Designing a minibinder against Immunity protein 26

The starting design is a helical minibinder of 63 residues, modelled with its first and fourth helices lying against Immunity protein 26 from Gammaproteobacteria.

Starting design: MKTYTKEQVYAIVANYAKVNALEYVREALAKNPSGEFTREEIEEILSKAFPKKAVRKLLYILL

Target, possibly one domain of the protein: MELPTTNMLRQVPYRKRLKVGDVFRLAYPENKFIFGQIISLSASVGGFDNCIKIYIYDFITNDAENLVNLSSKKLMCEPLFVNRLGFSRGYMPIIANMHLPDSSCADEWCFYDVPFKKYLDENGIELTKPKQNIGTWGLSNYLVLDDLISKKLDLPLVDD

Modelled complex:
Amino acid sequence: MELPTTNMLRQVPYRKRLKVGDVFRLAYPENKFIFGQIISLSASVGGFDNCIKIYIYDFITNDAENLVNLSSKKLMCEPLFVNRLGFSRGYMPIIANMHLPDSSCADEWCFYDVPFKKYLDENGIELTKPKQNIGTWGLSNYLVLDDLISKKLDLPLVDD
Amino acid sequence: MKTYTKEQVYAIVANYAKVNALEYVREALAKNPSGEFTREEIEEILSKAFPKKAVRKLLYILL
């Protein structure tokens, strides 16, 4: 079976046990690298348990291992809730494990739960009013992430 | 046989749903009084609301 086409470059499959704090690397053309971190392995979203909550840091570098001050960066997008597929298919290799950022790192983000018309924080707790940045409450995977990052990098979305 | 609730189907499509596609999904889910859907039923509903490649991406959430 052929894998879907992505702008995100395949690197090294990771099939070992994931851990909270694990830092993964995303690779894009022209030696562009972006880093993310596993924040929780036990998130609940839309009736699914044990979702993987990740942060994607708003930092693009040509250095494949530049983790300096990563925890002080802002997020590139809302926290995402993914499954293991991107890790196991080689798109999200774990390259380090680091302390989690301050709990305020994602404070500017909330989520709109479209079918239920309510705003939630990153833990699924209802808010009375939206925060400055509004994401979508739902599940994702590395393919959805690739579309998001491709837009940030001004790359054409791949036709897969 | 694994089944999924309406809430779970909404969570699968949330990041890809345009307004019209979400309304179609909502209406299609409402036609089944059981409120439980197999993967095959979800795929059929999504195939009518989304392009084939988008359906593939969405179904990968269930892997």
């Amino acid at each position: 079976m052929e894998l879907p086409t992505t702008n995100m470059l395949r690197q090294v499959p990771y099939r070992k046990r994931l851990k909270v704090g694990d830092v993964f690397r995303l690779a894009y053309p022209e030696n562009k690298f972006i880093f993310g971190q596993i924040i929780s392995l036990s998130a609940s979203v839309g009736g699914f348990d044990n979702c993987i909550k990740i942060y994607i840091y708003d930092f693009i570098t040509n250095d494949a291992e530049n983790l300096v001050n990563l925890s002080s960066k802002k997020l590139m997008c809302e926290p995402l809730f993914v499954n293991r597929l991107g890790f196991s298919r080689g798109y999200m290799p774990i390259i380090a494990n680091m302390h989690l950022p301050d709990s305020s790192c994602a404070d500017e983000w909330c989520f709109y739960d479209v079918p239920f018309k309510k705003y939630l924080d990153e833990n699924g707790i209802e808010l009375t009013k939206p925060k400055q940045n509004i994401g979508t409450w739902g599940l994702s995977n590395y393919l959805v992430l690739d579309d998001l990052i491709s837009k940030k990098l001004d790359l054409p979305l791949v036709d897969d | 046989m694994k089944t999924y609730t309406k809430e779970q189907v909404y969570a699968i499509v949330a990041n890809y749903a345009k307004v019209n596609a979400l309304e179609y999904v909502r209406e299609a889910l409402a036609k089944n009084p059981s409120g439980e859907f197999t993967r095959e039923e979800i795929e059929e509903i999504l195939s009518k609301a989304f392009p084939k490649k988008a359906v593939r991406k969405l179904l990968y959430i269930l892997l």

Binder helix 1 runs past the target's G46–F48 loop, P115 and L139, while helix 4 meets target N83, L85, L143 and the acidic tail. All structures and binding outcomes here are computed, not measured. Each candidate makes swaps in the working design, the best so far, and is compared with it.

1. What does A14→Y do in helix 1? Predicted affinity is much lower. The alanine only grazes target T136, W137 and G138, and with tyrosine the complex cannot be modelled reliably. The ring may need more room than this spot offers.

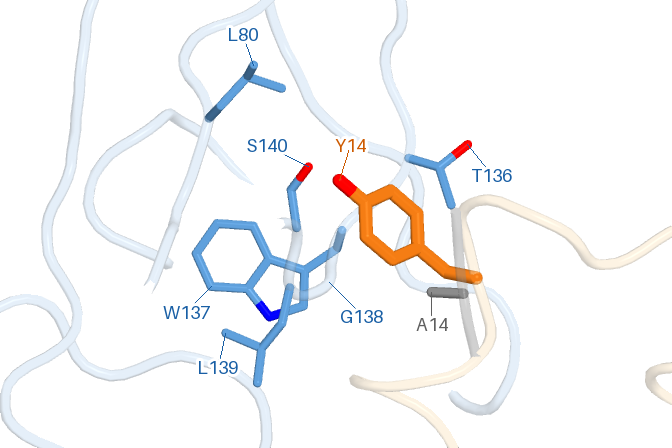
A14→Y near target T136, W137 and G138, with the old side chain gray, the new one orange and target residues blue. Here and below, any dashes link polar atoms that lie close in one sampled model; a bond that most other predictions lack is treated as absent in the text.

2. How does Q8→E fare in helix 1? It brings a large drop in predicted affinity. The glutamine lies against target G47 and F48 and hydrogen-bonds to the G47 backbone; the candidate has no dependable placement. Glutamate's side chain cannot donate a hydrogen bond, which may be the problem.

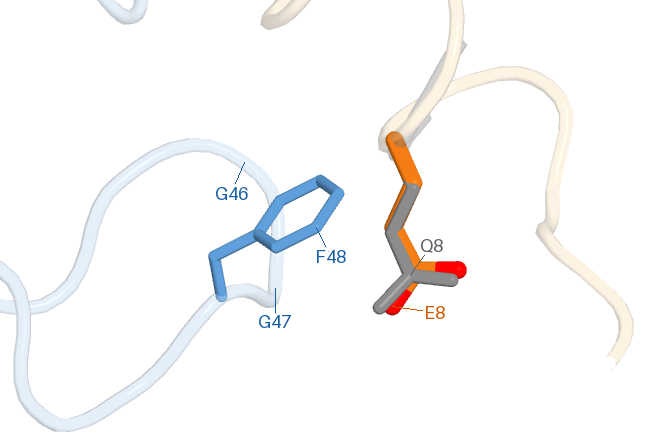
Q8→E beside target G46, G47 and F48.

3. What follows from Y10→E in helix 1? Predicted affinity is about the same, and the working design stays. Both side chains rest on target P115, suggesting that an aromatic ring is optional. Nearby, binder N15 gains a hydrogen bond to the target G138 backbone, while A11 loses touch with target F48.

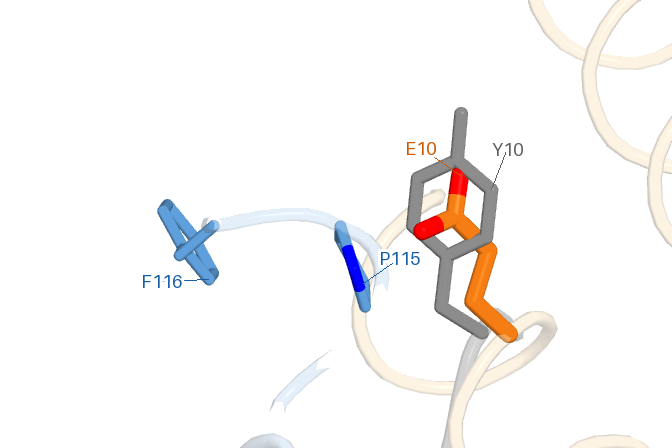
Y10→E beside target P115 and F116.

4. What about N15→H/K53→R, in helices 1 and 4? Predicted affinity is much higher, and both swaps enter the working design. Histidine trades asparagine's hydrogen bond to the target L139 backbone for contact with T136 and V144. The lysine touched target D159 and D160; arginine forms salt bridges with D147 and D159 and hydrogen-bonds to the V158 backbone. Its broad, charged tip plausibly suits this acidic patch, but this candidate cannot separate the two effects.

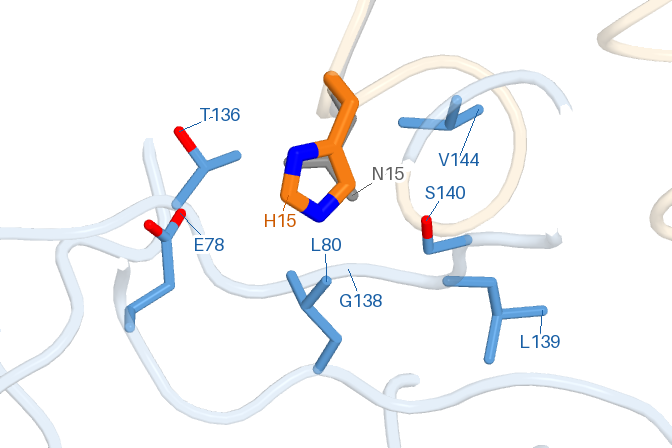
N15→H near target T136, L139 and V144.

5. How does A14→F compare? Predicted affinity falls steeply. Where alanine skims target T136–G138, phenylalanine meets target P115 instead. Together with the tyrosine result, this suggests that bulky rings fit poorly here.

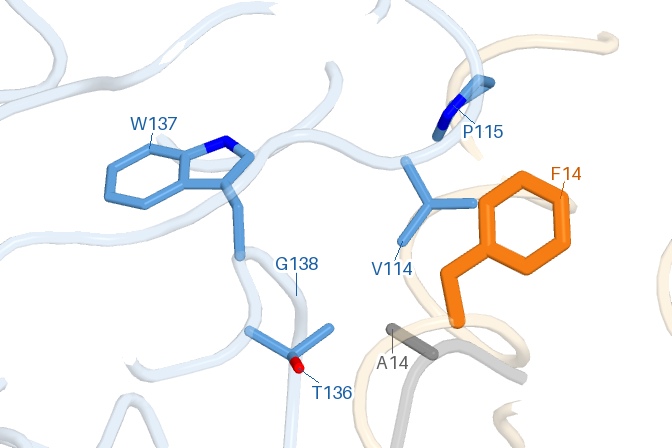
A14→F near target P115, T136, W137 and G138.

6. What happens with Y10→N? Predicted affinity is much lower. Tyrosine leans on target P115, but asparagine yields no trustworthy complex. Since glutamate was tolerated, losing the ring is an unlikely explanation by itself. Asparagine's shorter reach or weaker helix preference may matter.

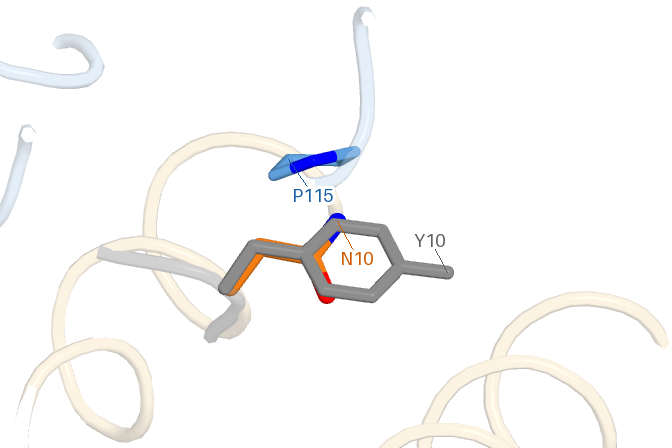
Y10→N beside target P115.

7. Where does H15→M lead? It leads to much lower predicted affinity. Histidine sits against target T136 and V144, whereas the methionine candidate cannot be placed with confidence. A flexible, nonpolar chain seems a poor substitute for the compact polar ring.

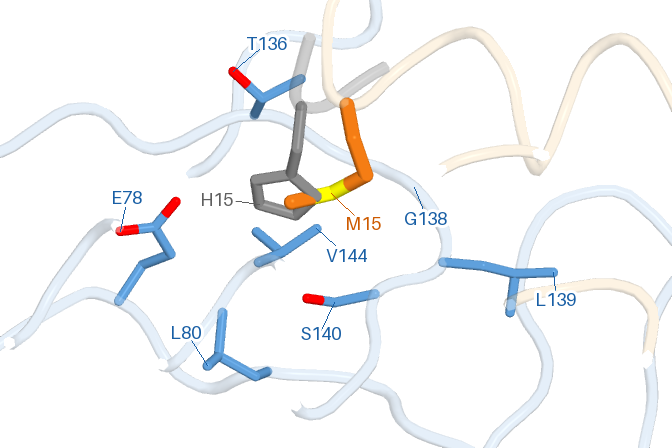
H15→M near target T136 and V144.

8. What is the effect of K57→I in helix 4? Predicted affinity is higher, so the swap is carried forward. Isoleucine keeps the backbone hydrogen bond to target N141 and the contact with L143, but gives up lysine's salt bridge with D147. Binder R53 gains a salt bridge with target D160 and a hydrogen bond to the T5 backbone. A nonpolar neighbor may suit L143 better, and the added R53 contacts may help.

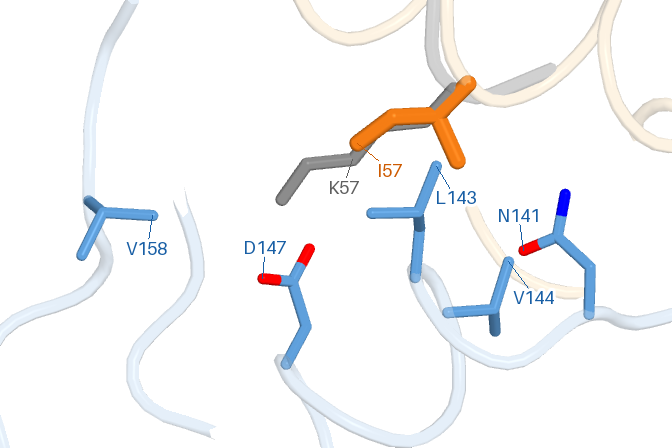
K57→I near target N141, L143 and D147.

9. How does I61→F perform in helix 4? Predicted affinity drops sharply. Phenylalanine still touches target L139 and S140 and adds N141, but isoleucine's backbone hydrogen bond to N83 disappears. Binder L63 also loses its bond to target N83, and L62 leaves target F48. The ring probably displaces the end of the helix.

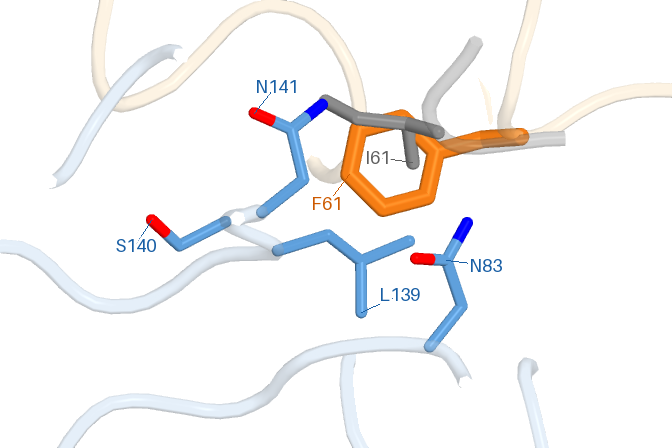
I61→F among target N83, L139, S140 and N141.

10. What comes of E7→K/R56→Q, in helices 1 and 4? The pair has much lower predicted affinity. In the working design, E7 contacts target G46 and F116, while R56 touches target P4, hydrogen-bonds to the E2 backbone and forms a salt bridge with D160. No reliable complex emerges for the candidate. The charge reversal, the removal of arginine's charge, or both could be responsible.

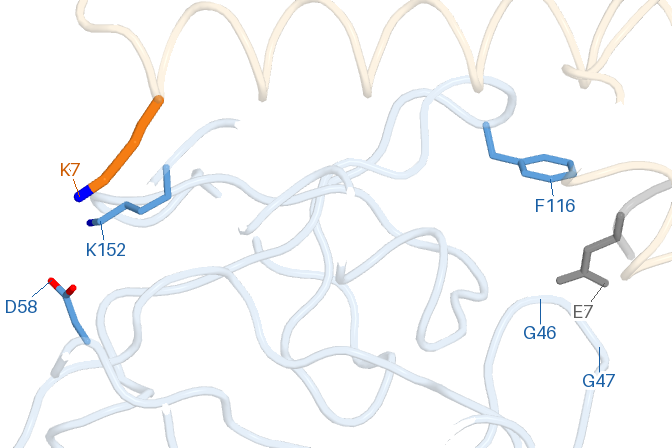
E7→K near target G46 and F116, with the candidate laid onto the earlier design's pose.

11. And I61→Y? Predicted affinity is again much lower. Tyrosine touches target F48, N83 and L139 and hydrogen-bonds to the S140 backbone, but lacks isoleucine's backbone bond to N83. Binder Y16 also loses its hydrogen bond to target D147. Both rings tried here forfeit the N83 bond, suggesting that size matters more than added contacts.

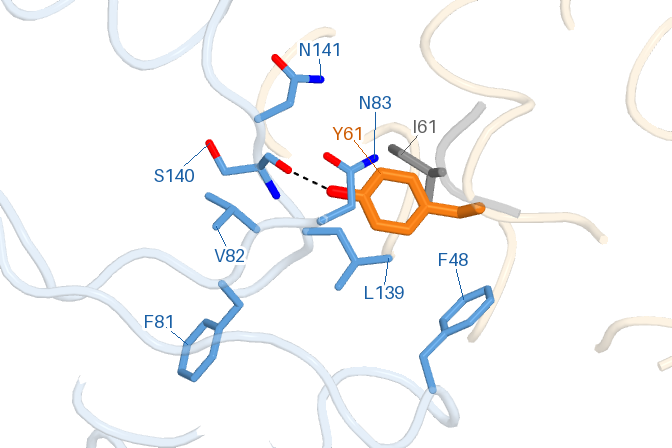
I61→Y among target F48, N83, L139 and S140, with the old binder laid onto the new pose.

12. What does R39→E do in helix 3? It gives higher predicted affinity and joins the working design. Neither residue makes lasting contact with the target, so the contacts do not explain the gain. An effect on the binder's own fold or overall charge is possible.

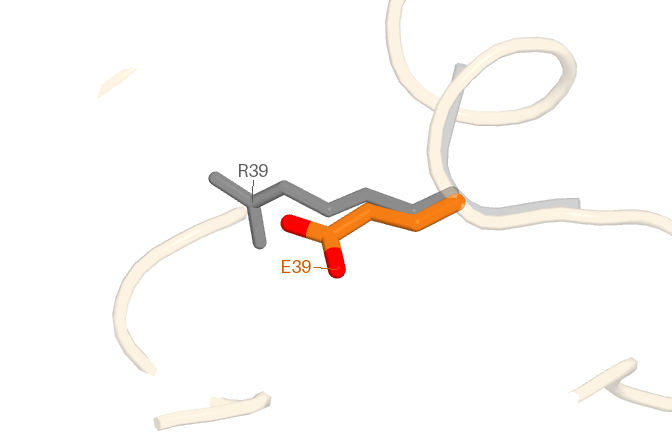
R39→E, with no target residue close enough to be drawn.

13. How does L62→F turn out in helix 4? Predicted affinity is much lower. Leucine nestles against target F48, while phenylalanine finds no consistent partner, and binder A11 loses contact with target L139. Shape appears to count here as well as hydrophobicity.

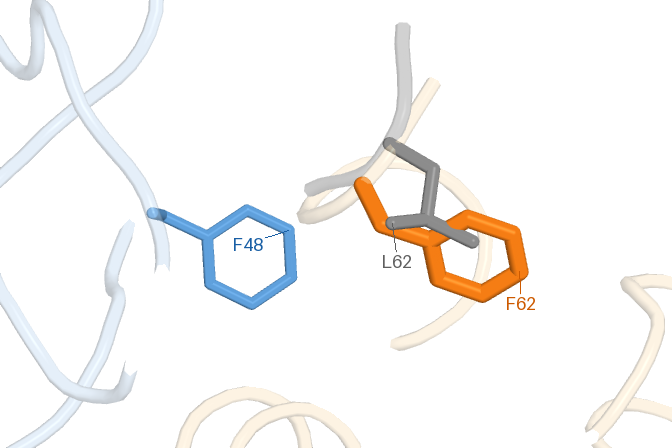
L62→F near target F48.

14. What results from H15→Q/R53→K? There is a large fall in predicted affinity. The swaps remove the ring lying against target T136 and V144 and the arginine engaging target T5, V158, D159 and D160. With the candidate's placement uncertain and both positions changed, neither swap can be singled out.

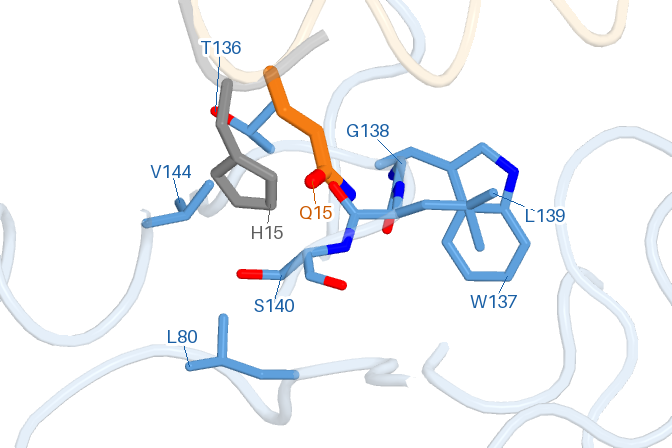
H15→Q near target T136 and V144, with the candidate laid onto the earlier design's pose.

15. How does Y60→D fare in helix 4? Predicted affinity is lower. Aspartate keeps the backbone hydrogen bond to target N83 and the contact with L85, and forms a salt bridge with R89. However, it loses tyrosine's reach to target P4 and L143. The charge pair apparently cannot make up for the ring's broad coverage.

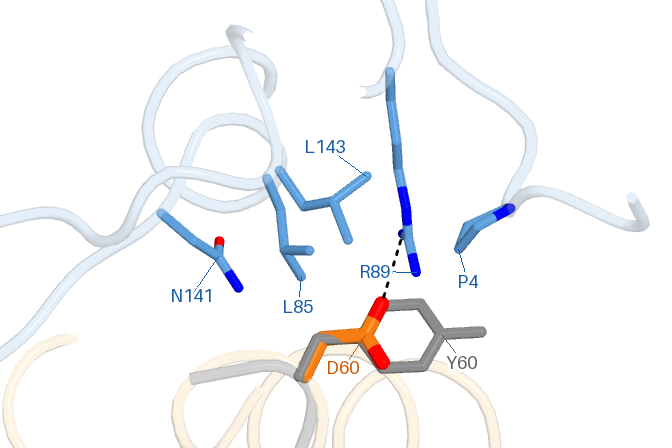
Y60→D among target P4, L85, R89 and L143.

16. What about E7→Q/H15→M? Predicted affinity is far lower. E7 contacts target G46 and F116, and H15 contacts target T136 and V144, but the candidate gives no dependable model. H15→M alone already caused a large predicted drop, so this says little about glutamine at position 7.

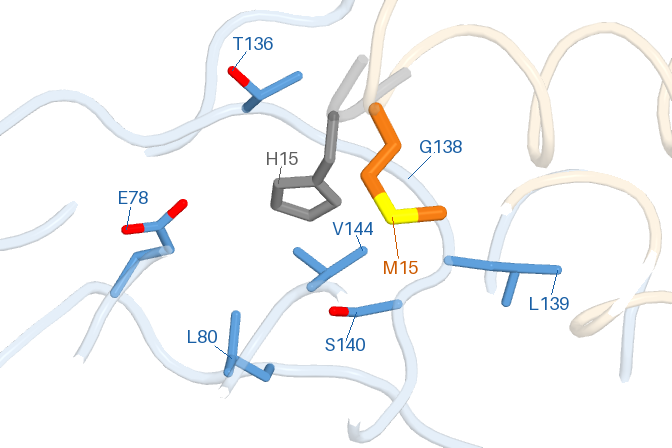
H15→M near target T136 and V144.

17. What does H15→N do? Predicted affinity ends up much lower. Asparagine regains its hydrogen bond to the target L139 backbone and touches V144, but loses histidine's contact with T136. This lone reversal supports a contribution from histidine to the earlier paired gain, perhaps because its ring spans both T136 and V144.

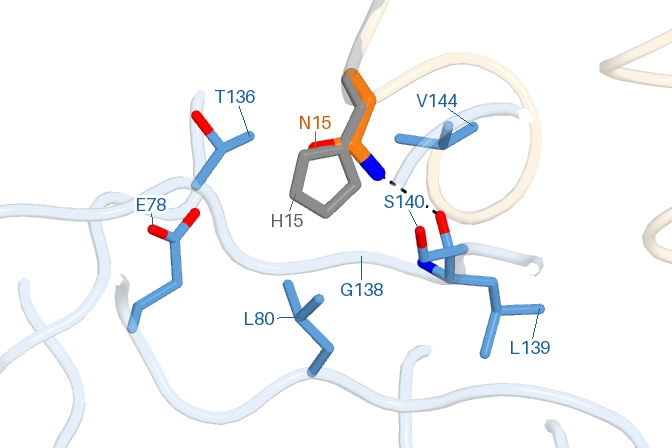
H15→N near target T136, L139 and V144.

The best design overall is candidate 12, carrying N15→H/R39→E/K53→R/K57→I. Its predicted affinity is much higher than the starting design's, and its interface is modelled with confidence.

Final design: MKTYTKEQVYAIVAHYAKVNALEYVREALAKNPSGEFTEEEIEEILSKAFPKRAVRILLYILL

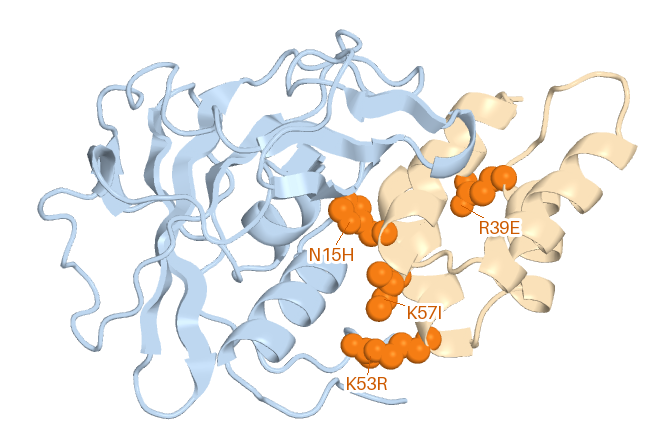
The whole final complex, with the target pale blue, the binder pale orange and side chains that differ from the start as orange spheres.

Along binder helix 1, the predictions favor neutral glutamine at 8 against the target's G47–F48 loop, small alanine at 14, and histidine at 15 against target T136 and V144. Position 10, beside target P115, accepts tyrosine or glutamate. Binder Y4, A11 and I12 also contact target F48, and Y16 hydrogen-bonds to target D147, but these positions remain untested.

Along helix 4, they favor isoleucine at 57 against target L143, tyrosine at 60 spanning target P4, L85, R89 and L143, and aliphatic I61 and L62 beside target L139 and F48. Arginine at 53 appears suited to the target's acidic tail, though it is never tested alone. Away from the interface, glutamate is preferred to arginine at 39.

The predictions argue against bulky aromatic rings at binder positions 14, 61 and 62, acidic residues at 8 and 60, asparagine at 10, and methionine or asparagine at 15. At this target, a new salt bridge or hydrogen bond seems a poor trade when it costs a close fit.